# Side-chain substitutions in a nanobody against a Catenulispora ABM domain-containing protein

A surface that mixes exposed hydrocarbon with amides and carboxylates poses a chemical problem: a binder must cover the nonpolar patches without stranding polar groups away from water. The target, an ABM domain-containing protein from Catenulispora, presents such a surface across its helices and strands. All structures and binding effects described here are computed, and however plausible they seem, none has been measured.

Target sequence: MSILSHARFTASEGQTESFERIIAELAARAIAEPGTLMYRFFRGTPGTYAVIEQYADAEAAQAHQAANADLLAQIDGCTKEVSITLHGPVGPEIREWAQQAPNVTLFEEPI

Starting nanobody (VHH) sequence: QVQLQESGGGLVQAGGSLRLSCAASERTSKILAMGWFRQAPGREREFLAQILLKDGKPYYAESVKDRTTISRDNAKNTVYLEMNNLNADDTGIYFCAANTIIPYSSANTWQYWGQGTQVTVSS

Numbering is sequential along each chain and follows no antibody scheme. In the starting model, the binder's CDR3 supplies most of the interface, reaching target residues that include Q65, L72, V82 and W97. The binder's framework F47 and CDR2 Y59 rest on the helix around target A73, and its CDR1 K30 forms a salt bridge with target E96.

## 1. Y59F, T100L and I101Y

Following Y59F, T100L and I101Y together, the complex shows impaired predicted binding relative to the starting design. Originally, binder Y59 lies against target A69, D70 and A73, binder T100 only grazes target E93, E96 and W97, and binder I101 packs against target E93, I94 and W97. The mutant cannot be placed reliably on the target, and no single substitution can be blamed. All three are discarded.

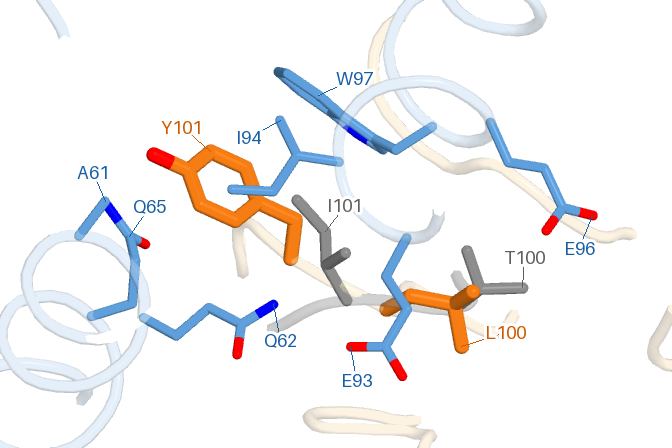
Binder I101Y and T100L near target E93, I94, E96 and W97, with old side chains gray, new ones orange and target residues blue. These views use one predicted model apiece and draw its polar contacts as dashes; only those that persist from model to model count as bonds in the text.

## 2. N108P

N108P in CDR3 is likely detrimental to binding, relative to the best design so far. The asparagine hydrogen-bonds to the backbone of target V82 and makes a main-chain hydrogen bond with target N103. Proline has neither a side-chain amide nor a backbone NH, which may explain why the mutant finds no convincing binding mode. The starting design stands.

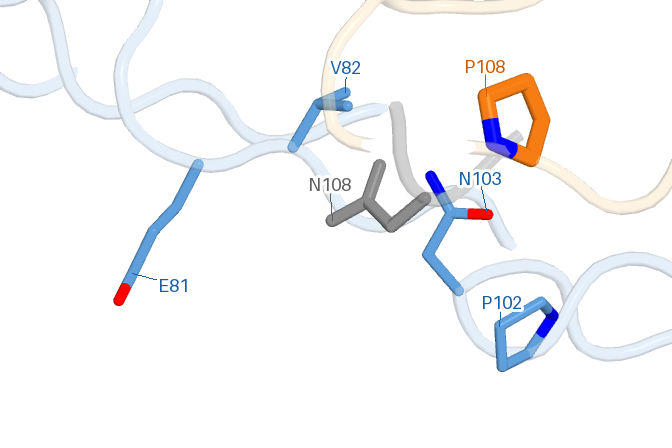
Binder N108P beside target E81, V82, P102 and N103.

## 3. S105P

In comparison to the best design so far, the binder carrying S105P shows a predicted gain in affinity. The CDR3 serine touches only target D76, whereas proline also reaches the hydrophobic F9, L72 and I75. Its ring plausibly suits this nonpolar patch and may also stiffen the loop. S105P is carried forward.

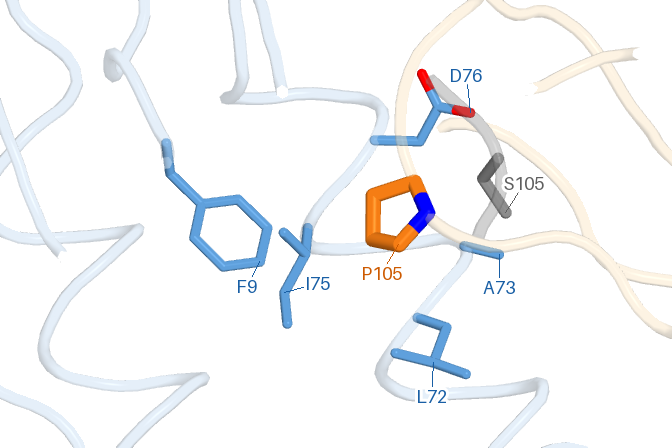
Binder S105P with target F9, L72, I75 and D76.

## 4. Q111Y

With Q111Y, the mutant is modelled as a looser binder than the best design so far. The CDR3 glutamine packs against target W97 and Q100 and hydrogen-bonds to Q100 and the E96 backbone. With tyrosine the binder shifts, leaving this residue against target A73, and binder F47, P105 and S106 each lose a contact. The bulky ring apparently cannot replace the amide in the original pose, so Q111 stays.

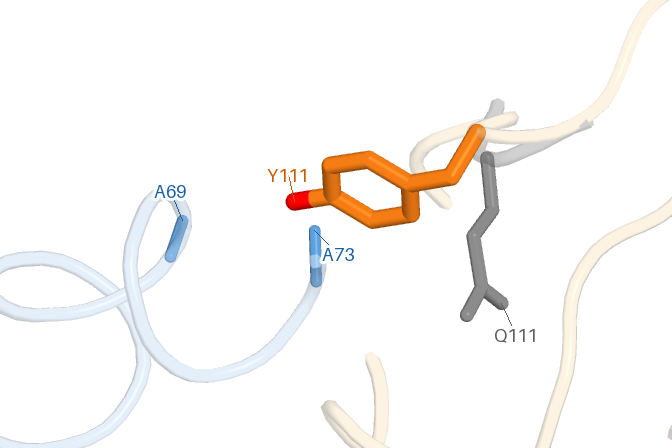
Binder Q111Y near target A69 and A73, with the old binder laid onto the new pose.

## 5. K30R, I101F and N108K

With K30R, I101F and N108K combined, the predicted grip on the target tightens. Binder K30 has no persistent contact in the best design so far, but arginine forms a salt bridge with target E96. At binder position 101, phenylalanine gives up target E93, keeps I94 and W97, and adds A61, Q62 and Q65, spanning two helices. Binder K108 loses the asparagine's contacts with target V82 but retains the main-chain bond to N103.

Nearby, binder T100 gains a hydrogen bond to the target W97 backbone. Charge pairing and broader aromatic packing could both help, but their contributions are not separated. All three substitutions are kept.

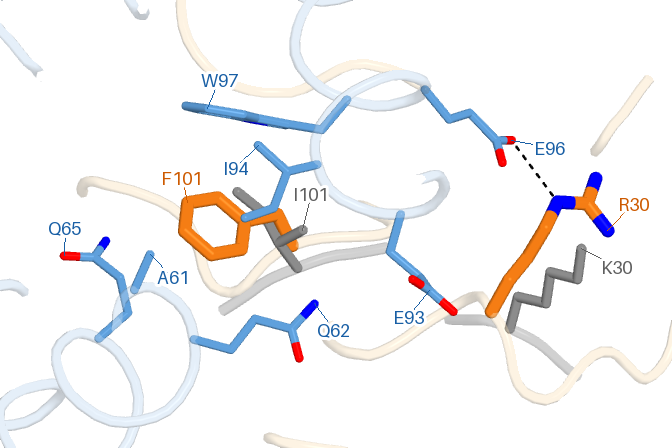
Binder I101F and K30R with target A61, Q62, Q65, I94, E96 and W97.

## 6. I102V

Upon I102V, the complex is predicted to form far less readily. The CDR3 isoleucine packs against target Q65 and A66, while its backbone hydrogen-bonds to Q65. Valine is just one carbon shorter, yet the mutant has no dependable pose. A close fit to this helix may be needed, and I102 is retained.

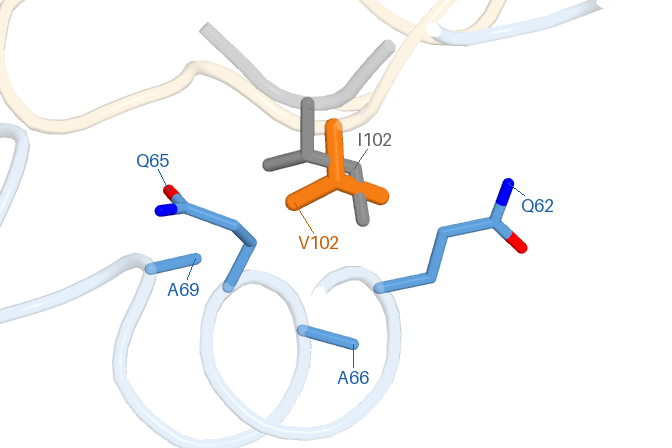
Binder I102V beside target Q62, Q65, A66 and A69.

## 7. S106D

Following S106D, predicted binding is severely impaired. The CDR3 serine by now only brushes target V82, and the aspartate mutant cannot be positioned with confidence. A carboxylate here may be repelled by the nearby target E81, or be costly to strip of water. The serine remains.

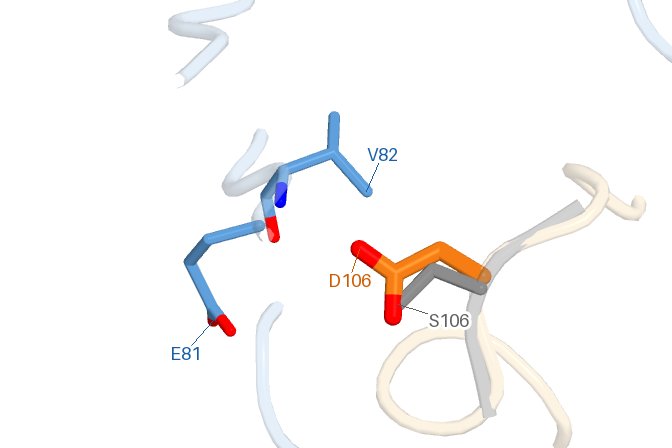
Binder S106D near target E81 and V82, with the mutant laid onto the earlier design's pose.

## 8. Y59F

Y59F, now on its own, is likely highly detrimental to binding relative to the best design so far. Both rings pack against target A69, D70 and A73, so the local contacts do not explain the cost of removing the hydroxyl. Elsewhere, binder Y104 gains a hydrogen bond to target Y39, while binder R30 and T100 lose packing on the helix bearing target E96. Tyrosine is kept.

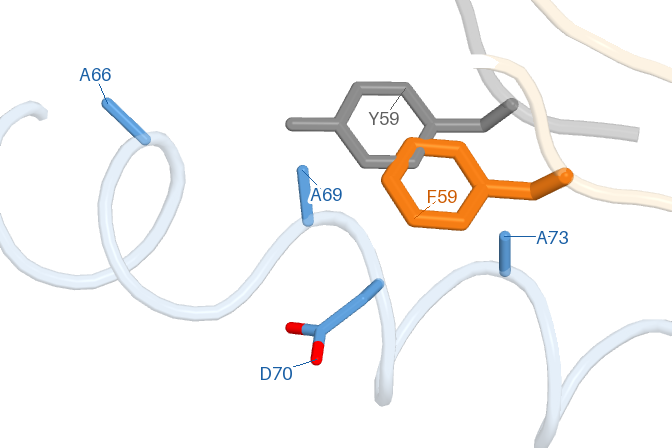
Binder Y59F against target A66, A69, D70 and A73.

## 9. P105S

In comparison to the best design so far, the binder carrying the reversion P105S shows a large predicted loss of affinity. Proline here packs against target L72, A73 and D76. Serine keeps the latter two contacts and hydrogen-bonds to the backbone of L72 and A73, but binder R30, F101 and I102 each lose an interaction. As with mutant 3, a rigid nonpolar ring seems more valuable here than a hydroxyl, and P105 stays.

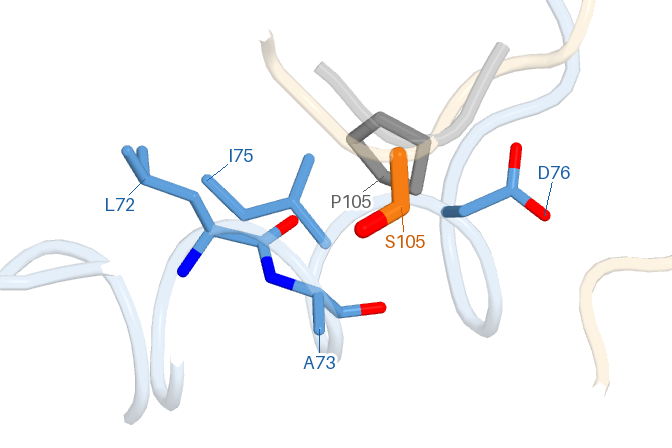
Binder P105S with target L72, A73, I75 and D76.

## 10. T100Y

T100Y yields a mutant expected to bind much more loosely than the best design so far. The CDR3 threonine hydrogen-bonds to the backbone of target E93 and W97 and packs against E93 and E96. No reliable pose emerges with tyrosine, which is probably too large to sit so near the helix. Mutant 1 also enlarges this residue, though alongside other changes. T100 is retained.

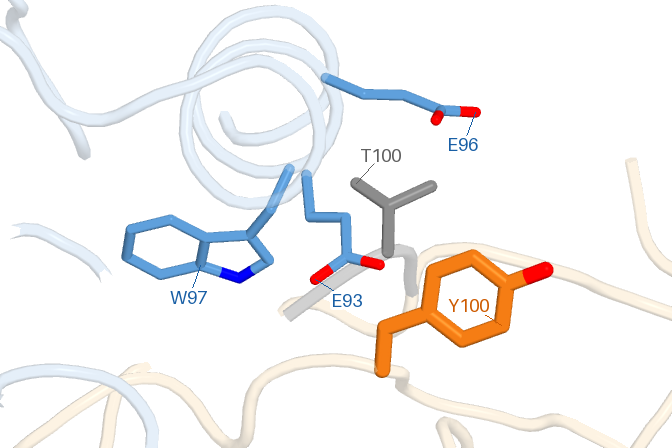
Binder T100Y beside target E93, E96 and W97.

## 11. W110F

The modelled grip of the W110F mutant on the target tightens. The CDR3 tryptophan makes only glancing contact with target Q100, A101 and P102, and phenylalanine likewise skims A101 and P102. Binder Y104 gains packing against target I75, while binder P105 loses D76. The smaller ring may let the loop settle differently, although direct contacts do not account for the gain. W110F is carried forward.

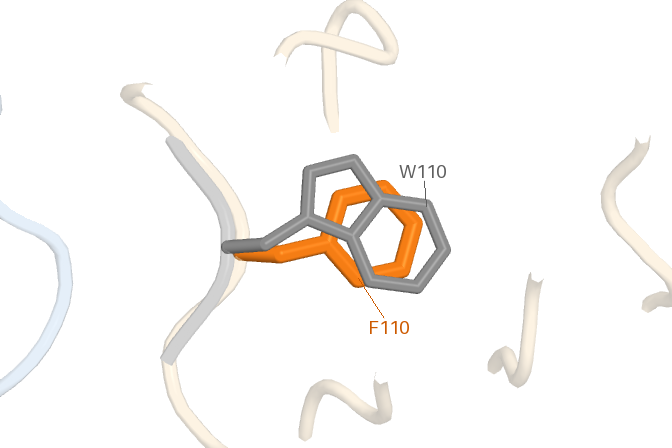
Binder W110F, with no target residue close enough to be drawn.

## 12. N99K

Upon N99K, the complex is expected to form much less readily. The CDR3 asparagine rests against target W97, and the lysine mutant gives no trustworthy pose. A long, charged side chain may be hard to accommodate beside this indole, despite the acidic residues on the same helix. N99 stays.

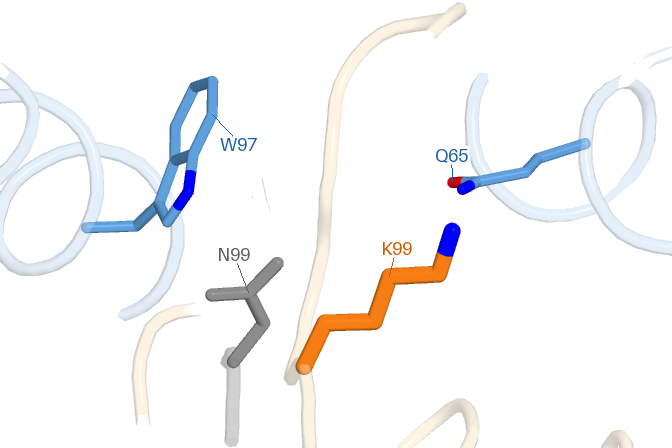
Binder N99K near target Q65 and W97.

## 13. T109F

Following T109F, the complex shows greatly impaired binding in the prediction. Both CDR3 residues make a main-chain hydrogen bond to target W97, and phenylalanine adds packing against target V82, I84, W97, N103 and V104. However, binder R30, F47 and N99 lose packing against target E96, D76 and W97, respectively. The ring may act as a wedge, gaining local contact while unseating other parts of the binder. Threonine is kept.

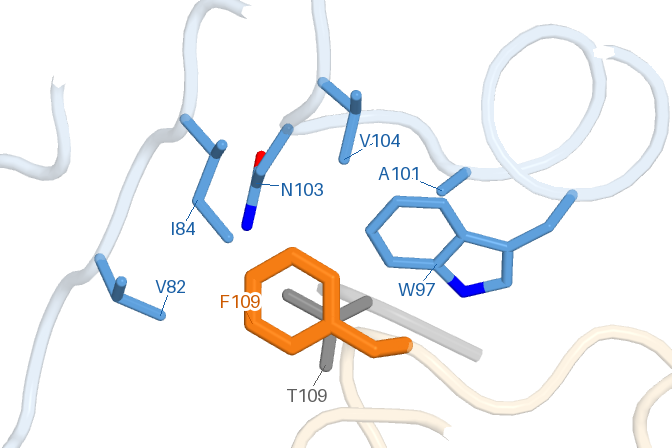
Binder T109F among target V82, I84, W97, N103 and V104.

## 14. Y104F

Y104F is likely very detrimental to binding, relative to the best design so far. The CDR3 tyrosine packs among target F9, L72, I75 and I84 and hydrogen-bonds to the strand residues Y39 and E53. Phenylalanine keeps most of the packing but loses I75 and these hydrogen bonds, and binder R30, N99 and T100 also lose contacts. The hydroxyl appears to satisfy polar groups within an otherwise greasy pocket, so Y104 remains.

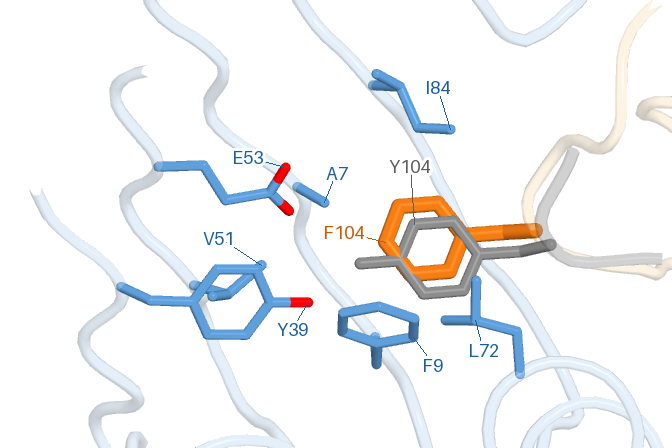
Binder Y104F with target F9, Y39, E53, L72 and I84.

## 15. I102L

In comparison to the best design so far, the binder carrying I102L shows a steep loss of computed affinity. Leucine preserves the main-chain hydrogen bond to target Q65 but not isoleucine's packing against Q65 and A66, and binder F47 loses target A73. Taken with the valine mutant, this suggests that the site needs both the length and the branching of isoleucine, which is retained.

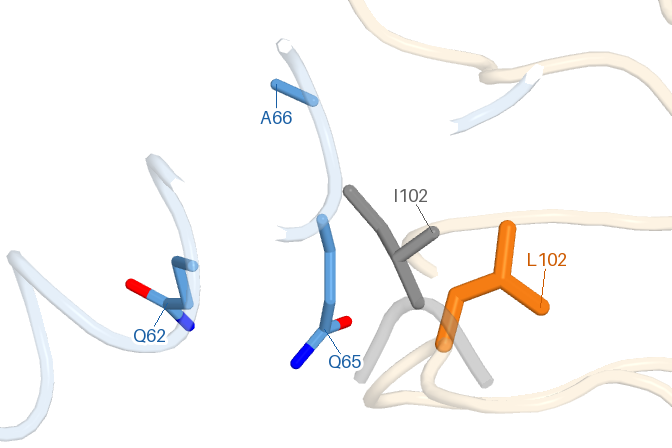
Binder I102L beside target Q62, Q65 and A66.

## 16. L32A

L32A produces a mutant predicted to bind more tightly than the best design so far. The CDR1 leucine scarcely reaches target Q62, and alanine has no lasting target contact. Elsewhere, binder Q111 loses its hydrogen bond to the target E96 backbone. These changes do not explain the gain, though removing bulk might ease the packing of the binder's loops. L32A is carried forward.

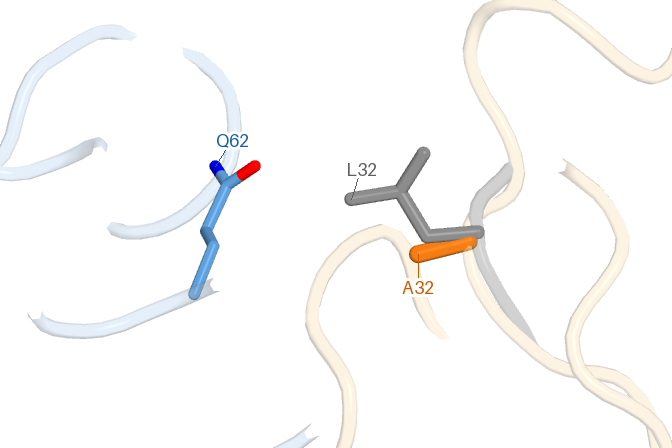
Binder L32A near target Q62.

## 17. P103L

Upon P103L, the modelled complex forms far less readily. The CDR3 proline lightly touches target Q65, L72 and W97, while leucine packs against W97. Binder F101 and Y104 gain contacts, but binder L52 and I102 lose target A66, and binder F47 loses its main-chain hydrogen bond to target D76. Proline probably matters by shaping the loop, and it is kept.

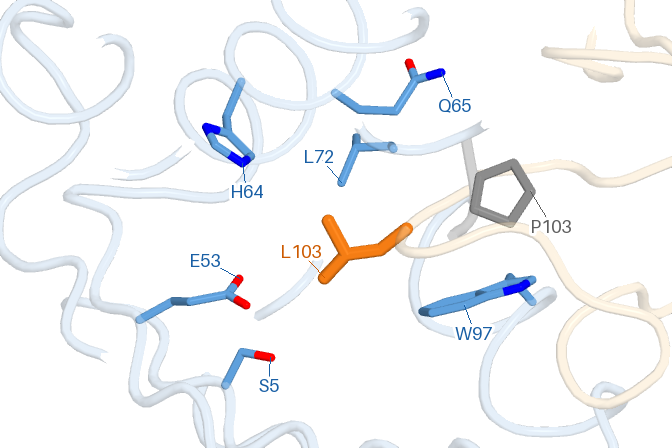
Binder P103L with target Q65, L72 and W97.

## The best design and what the target wants

The best design overall is mutant 16, which carries K30R, L32A, I101F, S105P, N108K and W110F. Its predicted binding is far better than that of the starting design, and its interface is modelled with confidence.

Final nanobody sequence: QVQLQESGGGLVQAGGSLRLSCAASERTSRIAAMGWFRQAPGREREFLAQILLKDGKPYYAESVKDRTTISRDNAKNTVYLEMNNLNADDTGIYFCAANTFIPYPSAKTFQYWGQGTQVTVSS

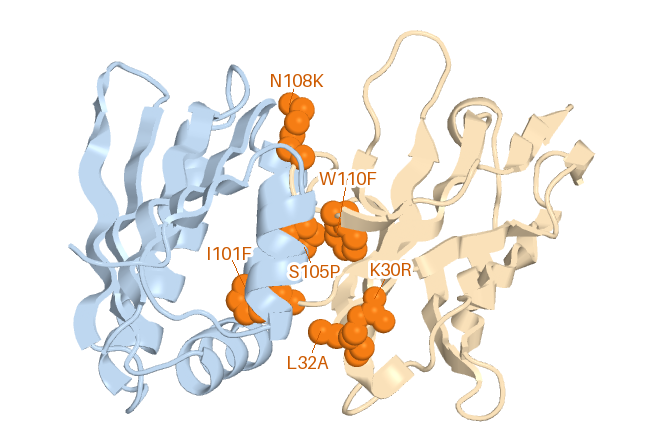
The whole final complex, with the target pale blue, the binder pale orange and side chains that differ from the start shown as orange spheres.

The predictions favor a closely fitted CDR3. Binder position 104 wants tyrosine, with its ring among target F9, L72, I75 and I84 and its hydroxyl toward Y39 and E53. Binder 102 wants isoleucine against target Q65 and A66, flanked in the loop by prolines at 103 and 105. Along the helix bearing target W97, compact polar residues are preferred at binder 99, 100 and 109, and glutamine at 111 bonds to target Q100. Outside CDR3, binder 59 favors tyrosine against target A69 and D70.

Phenylalanine at binder 101 and positive charges at 30 and 108, which pair with target E96 and E81 in the final model, are favored only as a group. At the margins, the smaller alanine at binder 32 and phenylalanine at 110 help for reasons that remain unclear.

The predictions argue against bulky rings at binder 100, 109 and 111, lysine at 99, aspartate at 106, proline at 108, and removal of the hydroxyl at 59 or 104. Added local contact is not enough when it comes at the expense of the fit elsewhere.